Fitting a Helical Minibinder to MraZ

A protein surface that mixes nonpolar and charged side chains poses a double problem: a partner must cover the hydrocarbon while replacing the hydrogen bonds that polar groups lose when water is displaced. The site considered here, on the transcriptional regulator MraZ from a Tissierellia bacterium, was such a surface, assembled from strands, helices and loops.

The target sequence was: MFGQNTHAVDPKGRVNIPMKFRDKLGETFYLVKSTDQCLDVFPAPAWEELQRKIQQASQFNKAIKDYQRIVISSAVESSTDRQGRVLIPQNLRDFAQIEKEIMIAGLGERLEIWALDKWNERYAVEDVDMDAIAEELAKLGV

The starting binder, a 68-residue minibinder with two helices, was: SAELYAEREMYITEIRRILARYLRRKARGRPLSPAEYRSAQIDLVRLMEAIELLEELIAMIEAEEANQ

Folding the sequences together gives this model.
């Protein structure tokens, strides 16, 4: 799942999921707090795989184990309604400082939901030219 | 962990797709609009950050597997 889409949250805390992402989310997905000031949205298979990866890594790192507890405790099982909307619970909106305008952005196996002002703040300094980015990737052997 | 390497390849493939679109549009005299360019810049940064985190996870897991 890739791409950026600006949306609005309705007065009840519901947001339309972009049509291009609905099939990949499936019937059941999870809303979780991110380490960034945003929310993560995982399809059920991706959530199960993430938990497996974290469980594997947490055997060797106490900080990862503590992160695992925080992430799991924040997870809310969700689905879209007939209009493709999902309710973002108030506690998750408070965490991400979501009021009305949001950015929904895909990143591979998950979506992120940002308050639009937090998104713009986070990426305000990411104004490098495309040729510079291509050169940097070549240095990394990508 | 074959799954982690597959995830990394997915991110690299998307980076290549974005850069190819940029270069193709430029070569055809139809460069990305300012909004399209900004969106592509942000997508590239996010993908590179995701790869860095994923490579750190892979390195940690492989170092532990080598010690077992």

All structures and binding outcomes described here were computed predictions, not measurements. Each candidate was made from the running best and compared with it, and its substitutions were carried forward only if it improved on that design. Substitutions always refer to the binder.

Relative to the starting design, R46→Q/L47→M was predicted to strongly disfavor complex formation. In the binder's second helix, R46 had formed a salt bridge with target E112, hydrogen-bonded to target Y123 and the G106 backbone, and lain against L107 and W119. Glutamine offered E112 only a neutral hydrogen bond and no longer reached G106 or L107. M47 retained the leucine's contact with target F2, although binder M10 and Y11 lost theirs. The missing arginine was the likelier cause, but the pair did not isolate it.

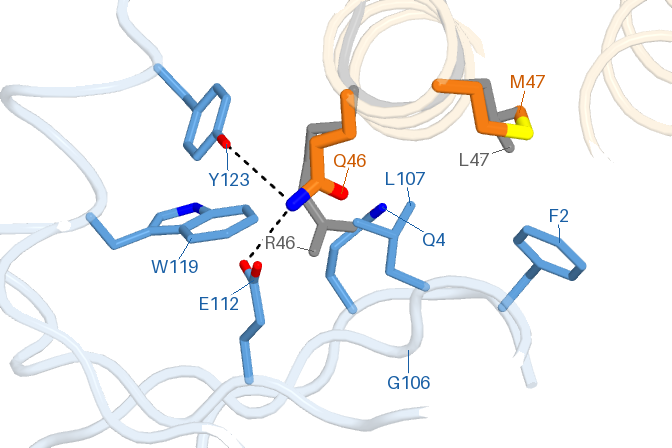
R46→Q/L47→M near target F2, G106, E112, W119 and Y123, with old side chains in gray, new ones in orange and target residues in blue. These views use one predicted model apiece and draw its polar contacts as dashes; the description keeps to bonds found in a majority of the models.

The Y11→F/I15→V variant's predicted engagement with the target remained steady, and it was not retained. Both positions lay in the first helix. Phenylalanine preserved the tyrosine's contacts with target F2 and L107 and added G108, suggesting that the hydroxyl was dispensable. Valine, like isoleucine, only grazed target L137.

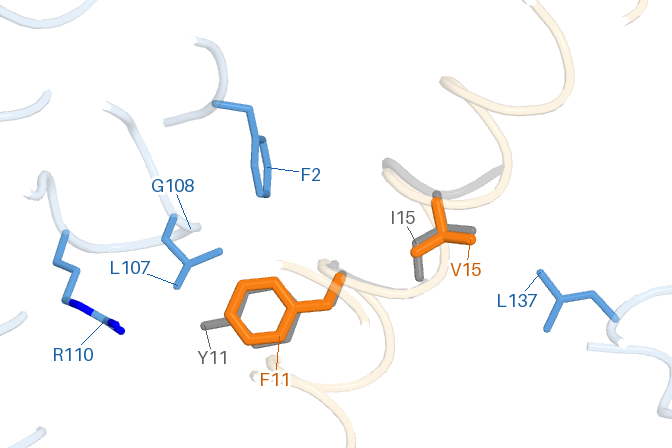
Y11→F/I15→V beside target F2, L107, G108 and L137.

The binder bearing L19→T was expected to engage the target about as tightly as the running best did, and was set aside. This first-helix leucine had touched target M130, A134 and L137, whereas the smaller, more polar threonine kept only L137. The lost nonpolar contact apparently mattered little, or was offset by closer contact between binder D43 and target Q4.

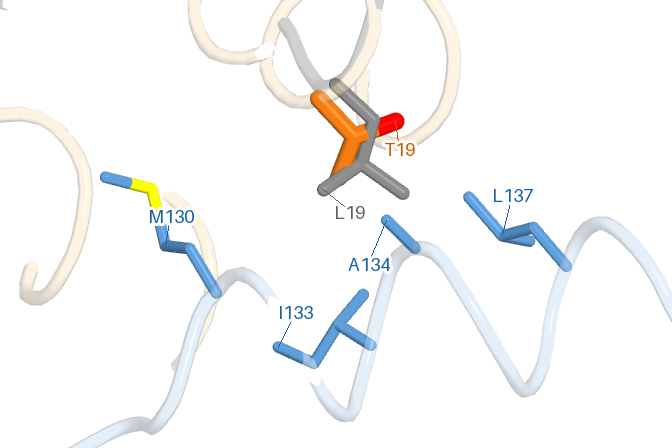
L19→T facing target M130, A134 and L137.

Y22→F/A40→E seemed, in the model, to leave complex formation unaffected and was not adopted. Removing the hydroxyl from Y22, in the first helix, eliminated a hydrogen bond to target D131, but the ring still rested against M130 and D131. On the second helix, glutamate touched M130 as alanine had. An exposed hydrogen bond often contributes little because water can replace it, which may have been the case here.

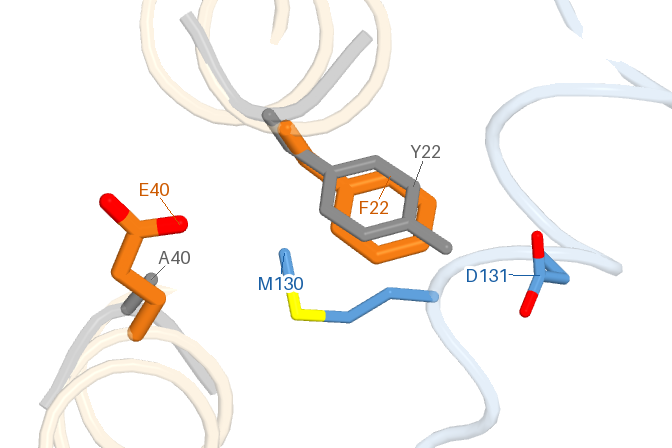
Y22→F/A40→E around target M130 and D131.

The Y11→V/E64→M variant's modeled engagement faded, so the starting design stood. Valine did not reach target F2 and L107, and methionine, near the end of the second helix, failed to keep the glutamate's contact with target F60. Binder L4 and E7 also lost hold of target K53. Since phenylalanine had been tolerated at position 11, removal of the ring was a plausible cause, though M64 could have contributed.

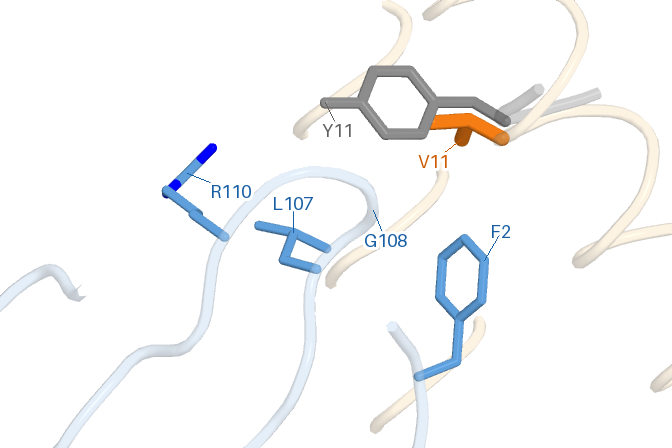
Y11→V with target F2, L107, G108 and R110.

With L4→F, the binder was predicted to engage about as tightly as before, and leucine stayed. Either side chain, near the start of the first helix, lay against target K53. The hydrocarbon stem of a lysine can accommodate a nonpolar neighbor, but a larger one evidently gained nothing.

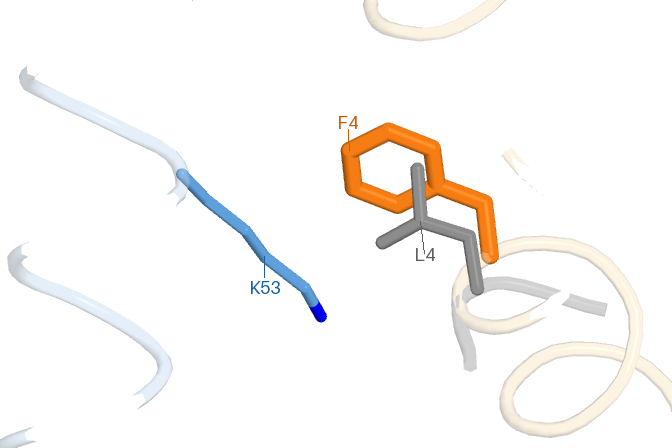
L4→F next to target K53.

Relative to the running best, E3→A/R46→E was computed to disfavor the complex severely and was discarded. No reliable binding arrangement emerged, so the new contacts could not be assessed. Binder E3, in the first helix, had paired with target R52 while lying near the like-charged target E49. In the earlier arrangement, glutamate at position 46 would have faced target E112, replacing attraction with repulsion. This again implicated the loss of arginine, although E3→A was never tested alone.

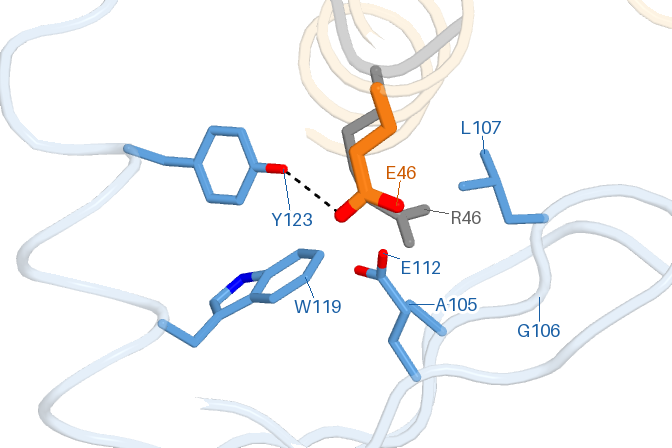
R46→E among target G106, L107, E112, W119 and Y123.

Predicted engagement held steady for E65→D, which was not kept. The glutamate, at the far end of the second helix, had merely brushed target Q56, and the shorter aspartate made no lasting contact. There had probably been little to lose at so peripheral a position.

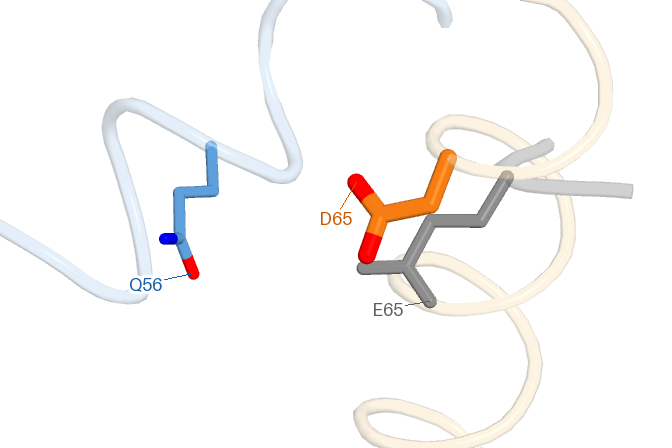
E65→D near target Q56.

The binder bearing S39→E/Q41→L was predicted to engage more tightly and became the running best. Both substitutions lay early in the second helix. Q41 had touched target V128 and hydrogen-bonded to its backbone; leucine gave up that bond but nestled among V125, V128 and M130. E39 kept the backbone hydrogen bond to target Q4 and traded the serine's side-chain bond for close packing. A better nonpolar match at position 41 was a reasonable explanation, but neither substitution could be credited separately.

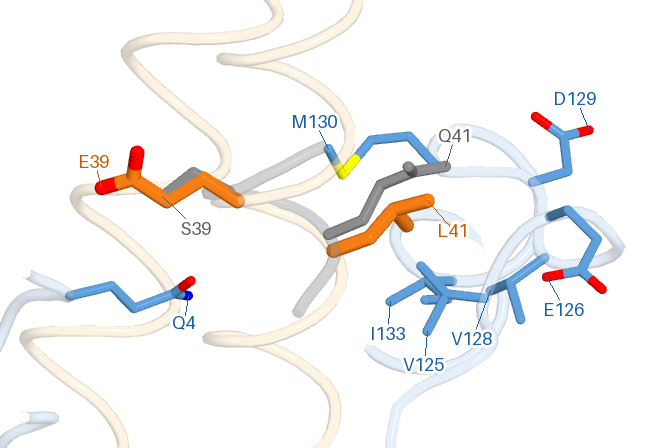
S39→E/Q41→L with target Q4, V125, V128 and M130.

Relative to this new running best, Y37→W/V45→L appeared to disfavor the modeled complex and was dropped. Y37, in the second helix, had touched target M130 and hydrogen-bonded to its backbone. Tryptophan kept the contact without the bond, and binder L41 lost contact with M130. Position 45 stayed at the margin of target V125. The bulkier side chains may have disturbed the fit along this target loop.

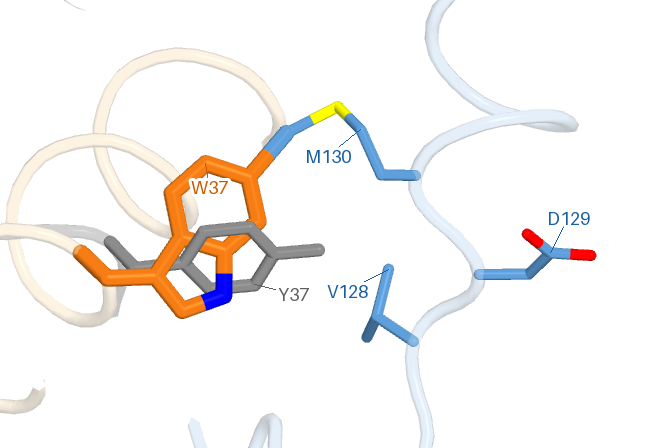
Y37→W beside target V128, D129 and M130.

Predicted engagement fell sharply for Y11→R/Y22→R, which yielded no dependable model of the complex and was abandoned. The two tyrosines had covered target F2 and M130, and Y22 had also hydrogen-bonded to D131. Arginine might in principle have paired with that aspartate, but replacing both rings with flexible, charged side chains probably served the nonpolar surfaces poorly. The damage could not be divided between them.

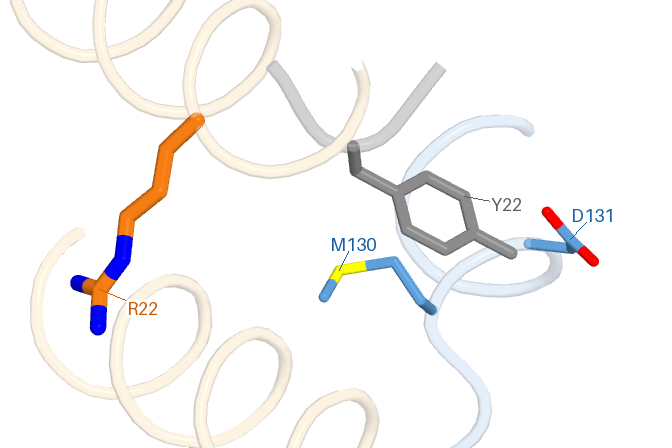
Y22→R near target M130 and D131, with the variant overlaid on the earlier design's pose.

The binder bearing R16→A/E49→M was expected to engage less tightly than the running best and was not retained. R16, in the first helix, had skimmed target G141 and V142, and alanine made no consistent contact. Binder E49, in the second helix, had formed a salt bridge with target R122, which methionine could touch but not complement in charge. That lost ion pair was the more obvious suspect, although both substitutions may have counted.

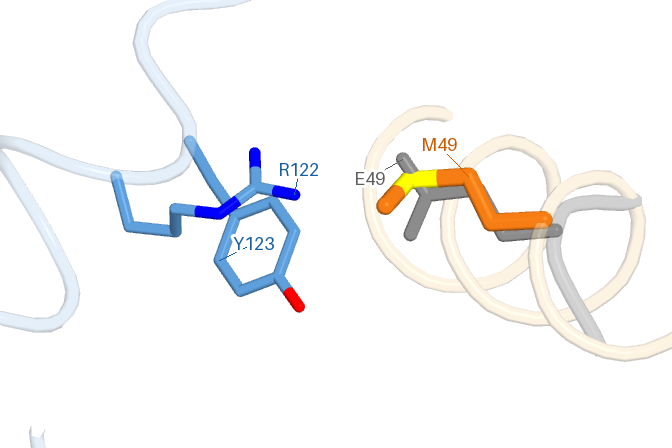
E49→M opposite target R122 and Y123.

I42→V was predicted to leave complex formation essentially unaffected, so isoleucine remained. Shorter by one carbon, valine lost contact with target Q4 but still lay against W119, Y123 and V125. This second-helix position apparently accepted either branched side chain as long as the nonpolar surface stayed covered.

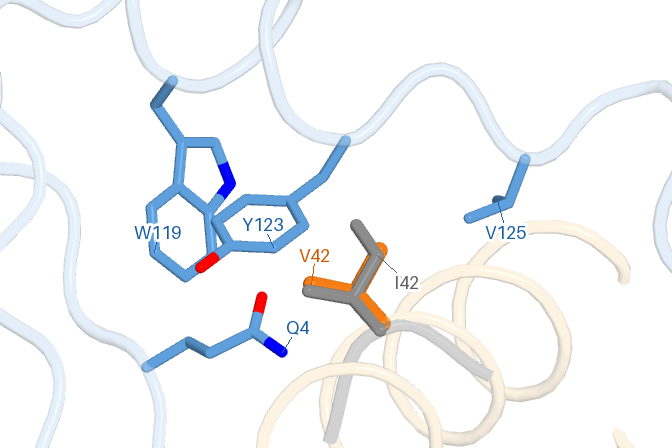
I42→V among target Q4, W119, Y123 and V125.

The I15→A variant's computed engagement intensified, and it became the running best. Alanine touched target V142 just as isoleucine had, and the differences appeared elsewhere. Binder R8 gained a hydrogen bond to the target L140 backbone, Y11 regained L107, and L44 reached L137, while binder Y22 and K26 released target D131. Removing bulk may have let the helices settle closer to the target's C-terminal end. Valine had brought no such gain, but it was a smaller reduction, made alongside another substitution in an earlier design.

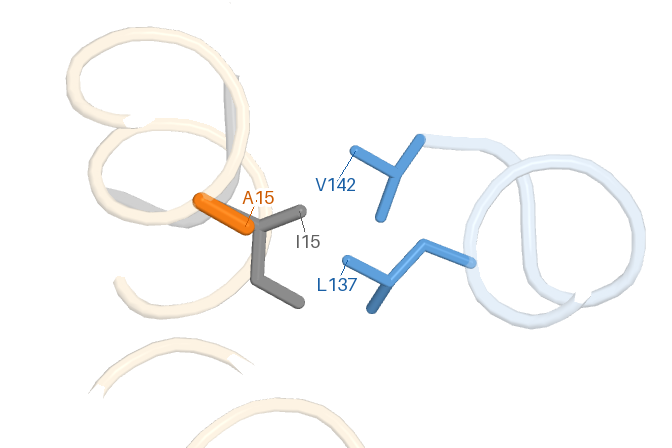
I15→A beside target L137 and V142.

With E14→D, the binder was modeled as engaging about as tightly as the running best, and the change was not adopted. Both acids touched target F2 from the first helix. Binder M10 and Y11 lost F2 but gained target E109 and G108, respectively, while binder I18 picked up F2. These exchanges may have roughly balanced.

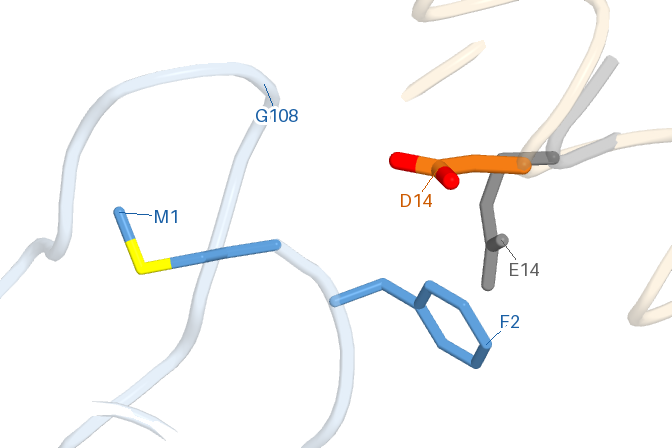
E14→D near target M1, F2 and G108.

E64→Y likewise seemed to leave predicted complex formation unaffected and was passed over. Tyrosine met target F60, as glutamate had, and binder I61 joined the contact. Two aromatic rings can associate favorably, but the extra contact at this end of the second helix brought no evident benefit.

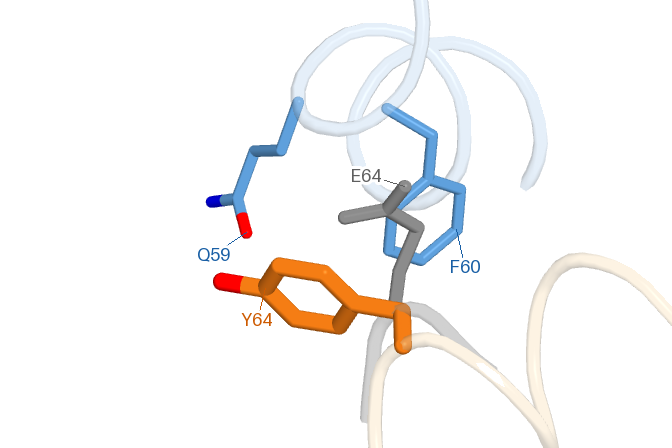
E64→Y alongside target Q59 and F60.

Modeled engagement strengthened with M48→R/E55→D, and this variant became the running best. M48, midway along the second helix, had lain against target E136 and L137. Arginine preserved those contacts, added I133 and formed a salt bridge with E136, its hydrocarbon stem suiting the nonpolar residues and its charged tip the acid. Position 55 only grazed target L140 before and after. The contacts therefore pointed to R48, although it was not tested alone.

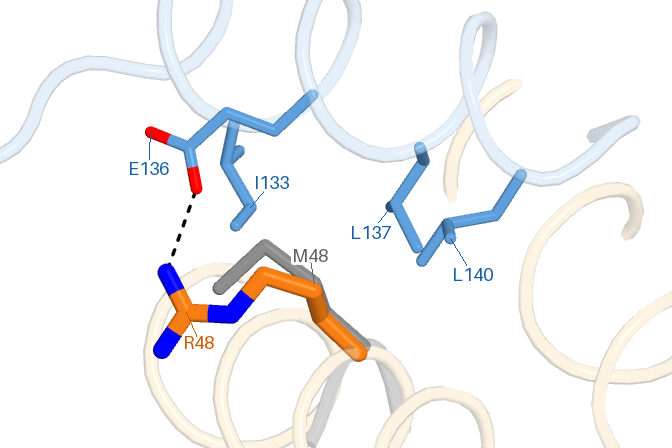
M48→R with target I133, E136, L137 and L140.

The binder bearing L41→N/I42→F was predicted to engage far less tightly and was discarded. Asparagine hydrogen-bonded to the target V128 backbone, much as the original glutamine had, but surrendered the leucine's packing against V125, V128, D129 and M130. Phenylalanine kept target W119 and Y123 and reached A124, but lost Q4 and V125, and binder R46 lost its hydrogen bond to Y123. Lost nonpolar coverage, crowding by the ring, or both could have been responsible.

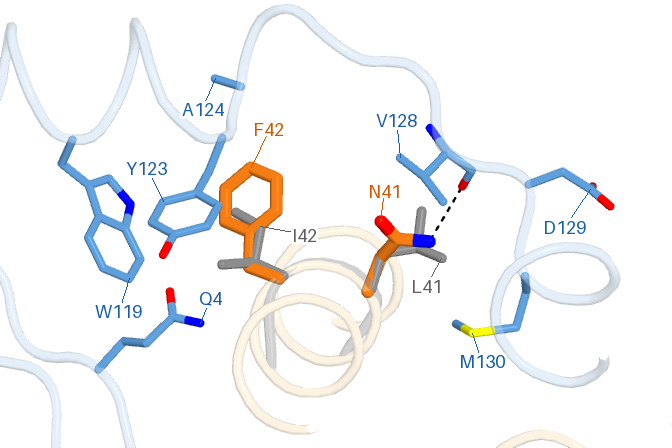
L41→N/I42→F among target Q4, W119, Y123, A124, V128 and M130.

Relative to the running best, Y37→N was computed to leave complex formation about the same and was not carried forward. Asparagine lost the tyrosine's hydrogen bond to the target M130 backbone and made only slight contact with that residue. The bond was thus apparently dispensable, suggesting that the earlier setback with Y37→W/V45→L arose from added bulk at one position or the other.

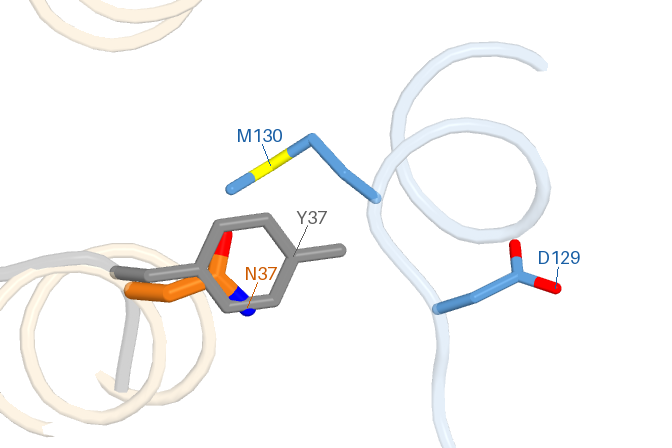
Y37→N near target D129 and M130.

The best design overall carried I15→A/S39→E/Q41→L/M48→R/E55→D. Its interface was modeled with confidence, and its predicted binding was far better than that of the starting design.

Its sequence was: SAELYAEREMYITEARRILARYLRRKARGRPLSPAEYREALIDLVRLREAIELLDELIAMIEAEEANQ

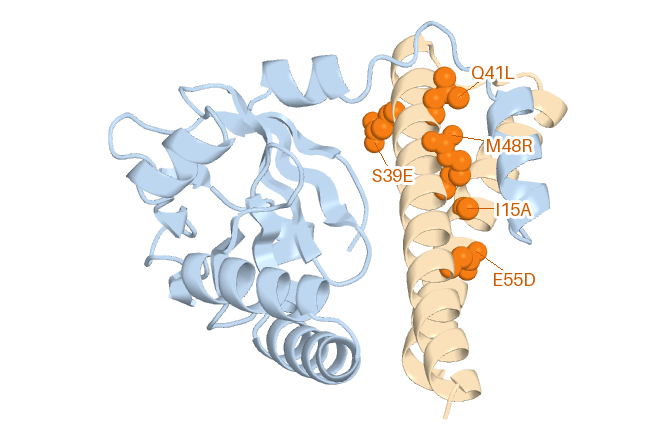
The whole final complex, with the target in pale blue, the binder in pale orange and the side chains that differ from the start as orange spheres.

Taken together, the predictions favored a second helix that combined compact nonpolar side chains with well-placed charges. Leucine at binder position 41 covered target V125, V128 and M130, and isoleucine or valine at 42 covered W119 and Y123. Around them, R46 paired with target E112, R48 with E136, and binder E49 with target R122. On the first helix, the models favored an aromatic ring at position 11 against target F2 and L107, and a small alanine at 15 beside V142. Only the preference for alanine rested on an isolated gain; the others were inferred largely from paired substitutions and their contacts.

The substitutions tried at binder positions 4, 14, 19 and 65 made little predicted difference, as did tyrosine at 64. The predictions argued against replacing R46 with a neutral or acidic residue, exchanging both rings at 11 and 22 for arginine, enlarging positions 37 and 45 together, or combining a small polar residue at 41 with a bulky ring at 42.